The starting design is a 75-residue helical minibinder that rests its second and third helices against a PadR family transcriptional regulator from Bacillales.

Starting design: SMRARARRTYRRVRRIARDGNLTPYVRRLVRQALRLARALKEAQREGSPPNDIFFLAQDLFDMFDLLRGAYRAQQ

Target: MEMSEWTSQVRRGILEYCILQLIAKQPRYGYELVTLLDQWEPLAVTEGTLYPLLRRLLKDQYIESFWKESESGPPRKYYSLTPSGHQLVEMMSAEWNKISRSVDQIQIYGGEIL

The two are predicted to dock like this:
Amino acid sequence: MEMSEWTSQVRRGILEYCILQLIAKQPRYGYELVTLLDQWEPLAVTEGTLYPLLRRLLKDQYIESFWKESESGPPRKYYSLTPSGHQLVEMMSAEWNKISRSVDQIQIYGGEIL
Amino acid sequence: SMRARARRTYRRVRRIARDGNLTPYVRRLVRQALRLARALKEAQREGSPPNDIFFLAQDLFDMFDLLRGAYRAQQ
Repeated sequence: MEMSEWTSQVRRGILEYCILQLIAKQPRYGYELVTLLDQWEPLAVTEGTLYPLLRRLLKDQYIESFWKESESGPPRKYYSLTPSGHQLVEMMSAEWNKISRSVDQIQIYGGEIL
Repeated sequence: SMRARARRTYRRVRRIARDGNLTPYVRRLVRQALRLARALKEAQREGSPPNDIFFLAQDLFDMFDLLRGAYRAQQ
């Protein structure tokens, strides 16, 4: 397995959670999400990865969309969490804490023997 | 291509706009779709970031889907 493929698989598994967390803080439009995720290089995405994730979250009713007008610009589609989305984020946060602790424990497993 | 789809979408919006019997709601959707089409064309001309162009195009396509559904409903 090439390292780029492994990284993509890992990133895909957590990216949905990160996107939901960003939307939970305030409604956001798609380009804004790309720009925000760029702040954390391992989480940086293209629109080709992000848009299908947003479509799935919409279909599963974890997020909803609305059109927001600006003073002189075009309307843009914004995304916000539904009640189910808020519940999902809460459960994901708890599960992520458990997973990350377990991974950290495995990294040091058996090292004391040497 | 995305550009070809955007041009076709713009022409379809303009065709609907020429209908003299639009409801106020459909007329509003026409205006919003035209604003998106203009913003997309301008972003392409100005060399805006590709990700912004992509989402403008998707917003245009989504607005047109909404417009098309509303227009069919009034027919």

Binder helix 2 lies along the target loop carrying E69, G73, P74 and P75. Helix 3 runs from the target's helical surface around Y31, E47 and Y51 to its strand residues W67, R76 and K77. Every structure and effect described here comes from computational prediction rather than measurement. Each trial is compared with the baseline, the best design up to that point.

In the first trial, P49L is expected to weaken the complex with the target. The proline sits in a binder loop against target Y31, which leucine only grazes. Proline's rigidity may help hold this loop in place. The starting design remains the baseline.

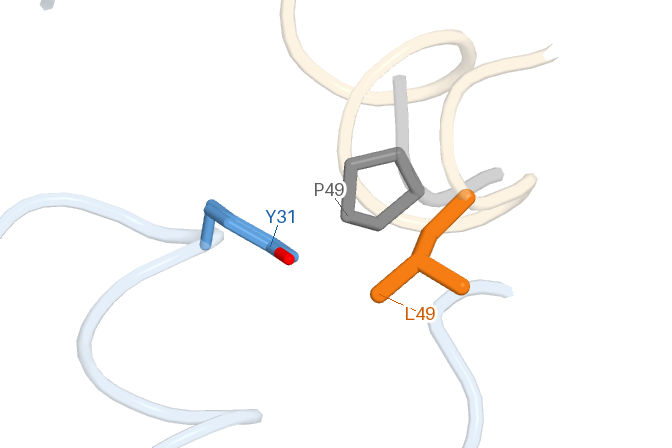
P49L beside target Y31, with the old side chain in gray, the new one in orange and the target in blue. These views use one predicted model apiece and draw its polar contacts as dashes; the discussion ignores those that don't recur across predictions.

The F54T variant is predicted to bind far less tightly than the baseline. On binder helix 3, phenylalanine lies against target E47 and Y51, whereas threonine reaches only E47. A small, beta-branched side chain probably covers this surface poorly and is less suited to a helix. F54 stays.

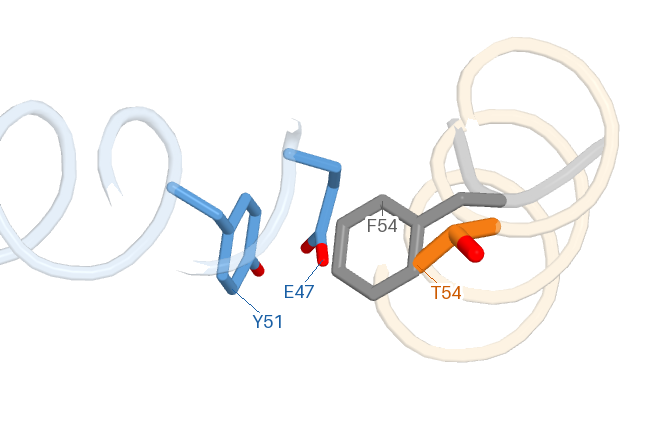
F54T with target E47 and Y51.

With R35H/D52L, binding is expected to increase. On helix 2, histidine gives up arginine's hydrogen bond to the target G73 backbone and settles against G73, P74 and P75. On helix 3, leucine loses aspartate's salt bridge to target R76 but still touches Y31, while binder D59 gains a hydrogen bond to target Y29. A ring beside prolines and a nonpolar group beside tyrosine are both plausible gains, but their contributions cannot be separated. Both replacements enter the baseline.

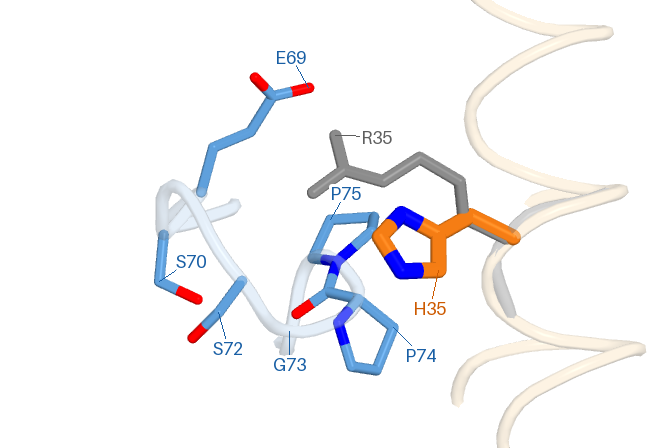
R35H beside the target loop, including G73, P74 and P75.

Should L56M/D59I be made, recognition of the target is predicted to deteriorate sharply. In the baseline, these helix 3 residues both hydrogen-bond to target Y29, L56 through its backbone. D59 also touches target W67 and R76 and bonds to the K77 backbone. The variant cannot be placed reliably on the target, so its contacts are unknown. Losing the polar group at 59 may be responsible, though methionine could contribute. Neither replacement is kept.

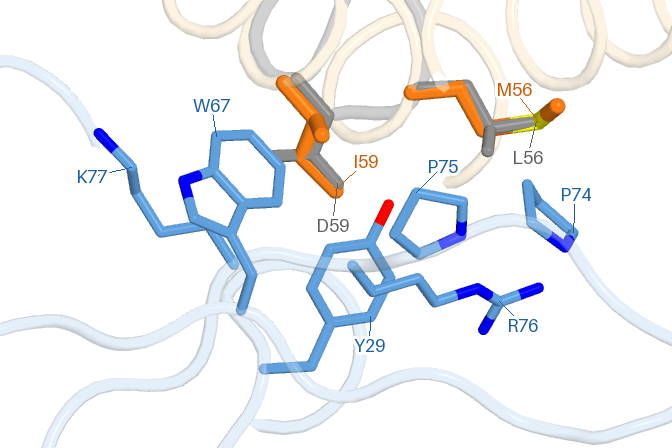
L56M/D59I laid onto the baseline pose, near target Y29, W67, R76 and K77.

Q32M is expected to strengthen the complex. Glutamine on helix 2 hydrogen-bonds to target E69 and touches P75. Methionine gives up that bond but lies against W67, E69 and P75 together. Its flexible, nonpolar chain seems a better match for the tryptophan and proline surfaces, and it is carried forward.

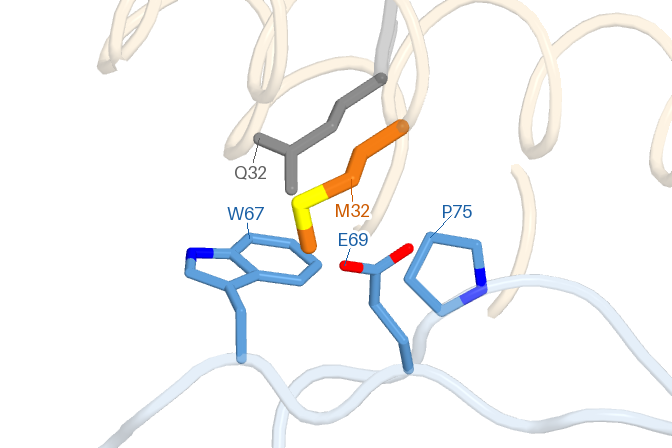
Q32M with target W67, E69 and P75.

The F54H variant is modelled as binding about as tightly as the baseline. Histidine keeps the contact with target E47 and loses Y51, while binder N51 gains a hydrogen bond to the E47 backbone. Threonine also loses target Y51, so that loss alone cannot explain its penalty. A flat ring may be what matters here. The baseline keeps F54.

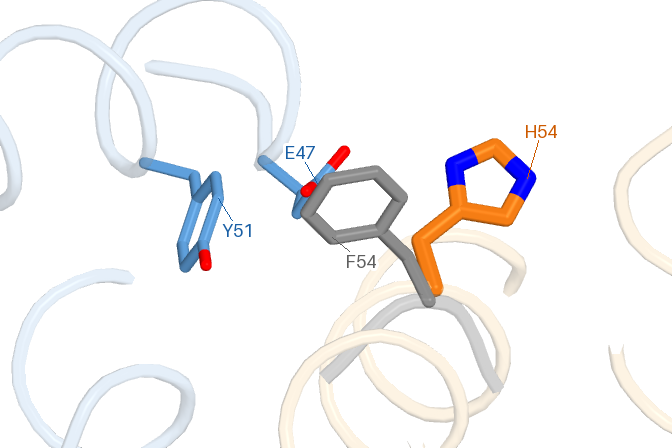
F54H with target E47 and Y51.

Once N51A is introduced, binding is expected to rise above the baseline. Both side chains at this helix 3 position touch target Y31, V34 and E47, and the only addition is that binder D62 rests against target K77. The contacts therefore explain little, although alanine's preference for helices may help. A51 joins the baseline.

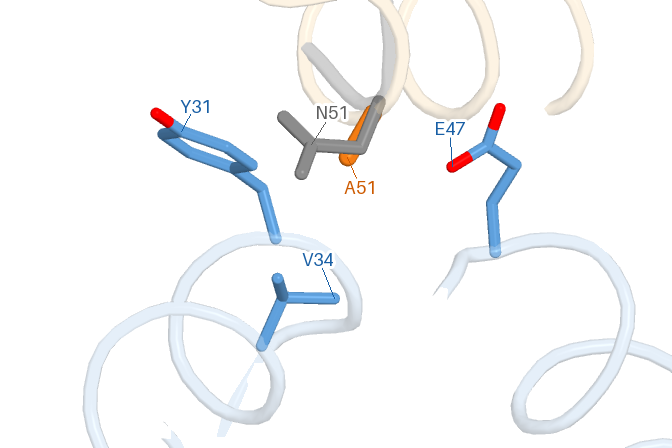
N51A with target Y31, V34 and E47.

If F54R is made, predicted recognition deteriorates. Arginine touches target E47 without forming a salt bridge and loses Y51. Binder D59 also loses its bond to the target K77 backbone. An opposite charge near E47 apparently does not substitute for a ring, and the replacement is dropped.

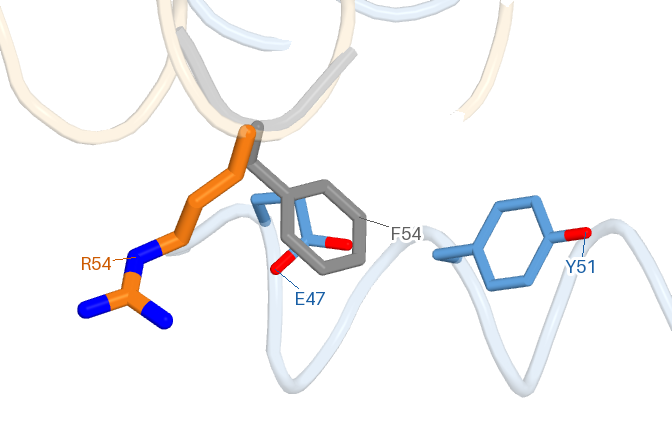
F54R with target E47 and Y51.

D62E is expected to leave the strength of the complex about unchanged. Further along helix 3, glutamate preserves the contact with target W67 and the salt bridge to K77. It gains a hydrogen bond to target Y51 as binder Q58 loses its own, so gains and losses may cancel. D62 stays.

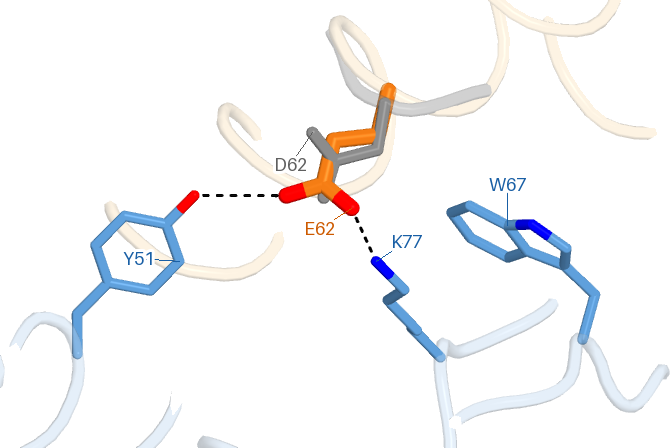
D62E with target Y51, W67 and K77.

The D62N variant is predicted to bind about as tightly as the baseline. Neutral asparagine still lies against target W67 and K77 but has no salt bridge, which suggests that this charge pair adds little. The baseline is unchanged.

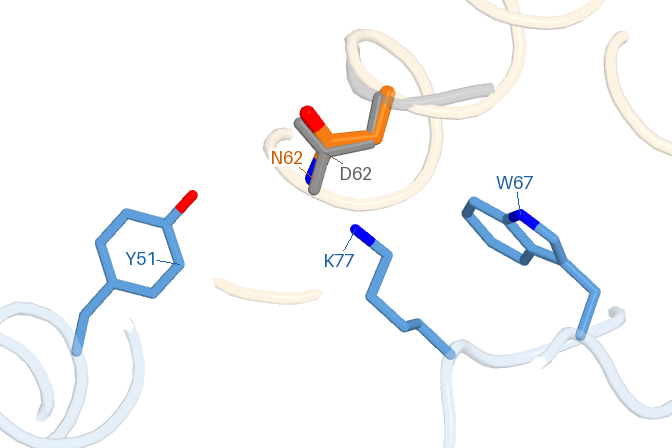
D62N with target Y51, W67 and K77.

With D59E, binding is expected to stay level. Aspartate touches target W67 and hydrogen-bonds to the K77 backbone. The longer glutamate instead lies against W67, R76 and K77 and forms a salt bridge with R76. Either acid appears to suit this basic patch, and D59 is retained.

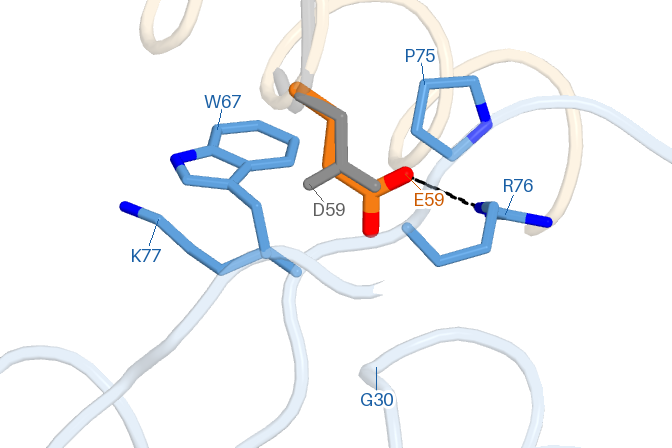
D59E with target residues including W67, R76 and K77.

Should F55D/D59I be made, recognition is predicted to deteriorate greatly. Binder F55, on helix 3, nestles among target G30, Y31, E47, L50, Y51 and L54. Aspartate there forms hydrogen bonds to the target's Y31 backbone and Y51, plus a salt bridge to R76, but loses E47 and both leucines. Isoleucine at 59 touches the target strands without bonding to the K77 backbone. The new polar bonds may not repay the cost of putting a charge in a largely nonpolar pocket, but either replacement could drive the result. Both are set aside.

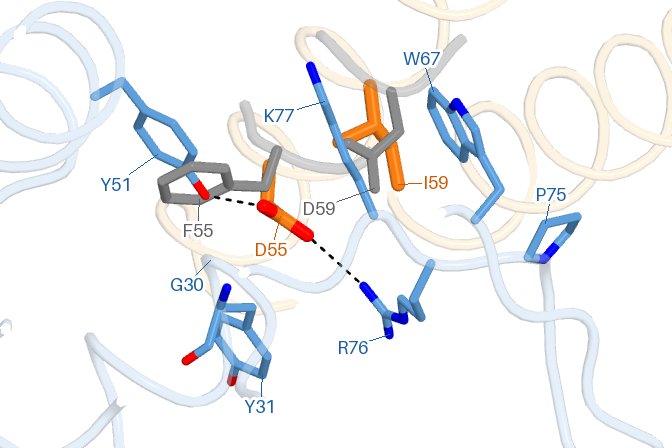
F55D/D59I with target residues including Y31, Y51, W67, R76 and K77.

F54D/F55L is expected to weaken the complex severely. Aspartate at 54 makes no lasting contact with the target, and leucine at 55 retains only target Y51 from the pocket that phenylalanine fills. Removing both rings probably strips away much of the buried surface, though the share of each is unknown. Both phenylalanines stay.

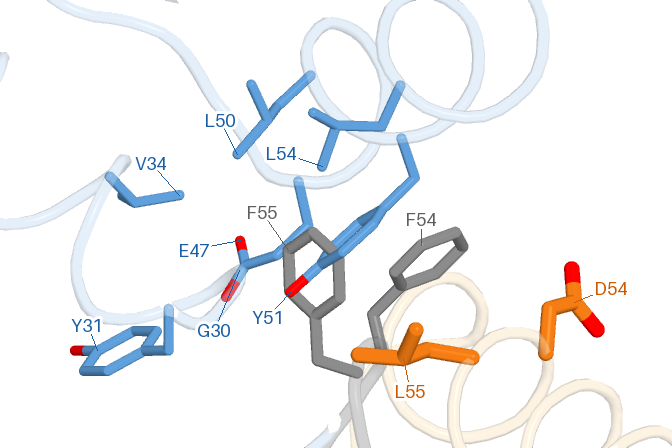
F54D/F55L with target residues including Y31, E47, L50, Y51 and L54.

The H35W variant is computed to bind about as tightly as the baseline. Tryptophan keeps histidine's contacts with target P74 and P75 and adds G73. However, binder R31 loses its salt bridge to target E69, and binder M32 parts from target W67. The larger ring seems to fit without net benefit, so H35 remains.

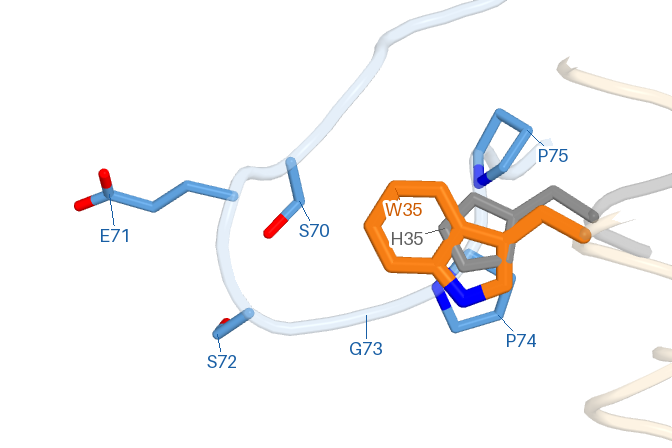
H35W beside the target loop from S70 to P75.

Once D59T is introduced, binding is expected to fall far below the baseline. Aspartate sits against target W67 and the K77 backbone, but the variant has no dependable bound arrangement to compare. Since glutamate is tolerated, the cause may be the lost charge, beta-branching within a helix, or both. Either reading also fits the variants containing D59I. The baseline keeps D59.

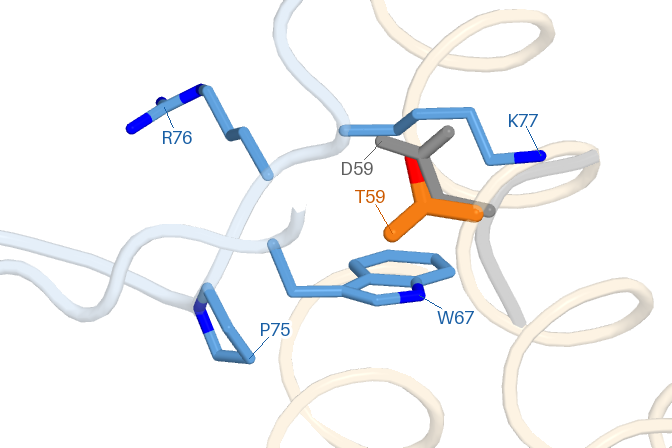
D59T laid onto the baseline pose, near target W67, P75, R76 and K77.

If E42R is made, predicted recognition continues essentially unaltered. Neither side chain at this helix 2 position makes sustained contact with the target, which probably explains why reversing the charge matters so little. It is not adopted.

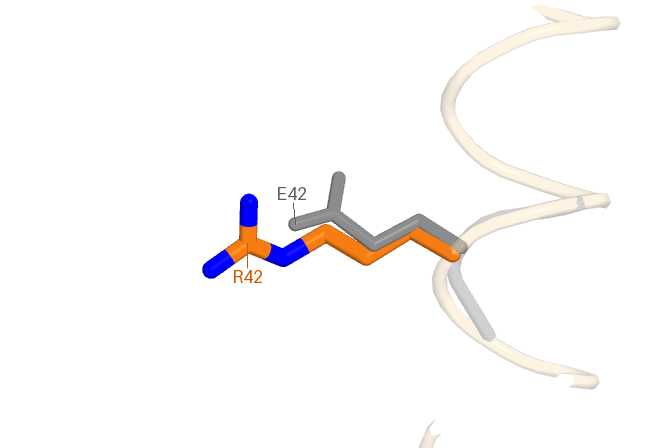
E42R, with no target residue close enough to be drawn.

The best design overall is Q32M/R35H/N51A/D52L. It has a confidently modelled interface and is predicted to bind far better than the start.

Final design: SMRARARRTYRRVRRIARDGNLTPYVRRLVRMALHLARALKEAQREGSPPALIFFLAQDLFDMFDLLRGAYRAQQ

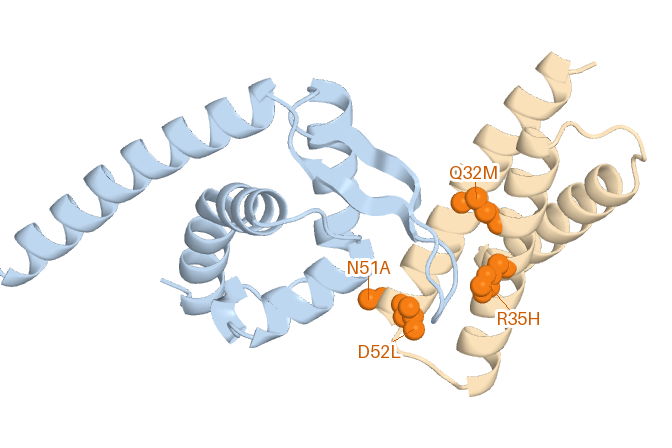
The final complex, with the target in pale blue, the binder in pale orange and the Q32M/R35H/N51A/D52L side chains as orange spheres.

The predictions favor a binder anchored by helix 3. Phenylalanine at 55 fills the pocket lined by target Y31, L50, Y51 and L54, although it is only ever replaced alongside another residue. Binder position 54 does best with a flat ring, phenylalanine or histidine, and 59 with an acid facing target R76 and K77. Alanine is favored at binder position 51, proline at 49, and methionine at 32, where helix 2 meets target W67 and P75. Binder H35 and L52 are favored as a pair. There is room for tryptophan at 35, arginine at 42, and glutamate or asparagine at 62. The changes to avoid in the binder are leucine at 49, threonine or arginine at 54, removal of both rings at 54 and 55, and an uncharged, beta-branched side chain at 59.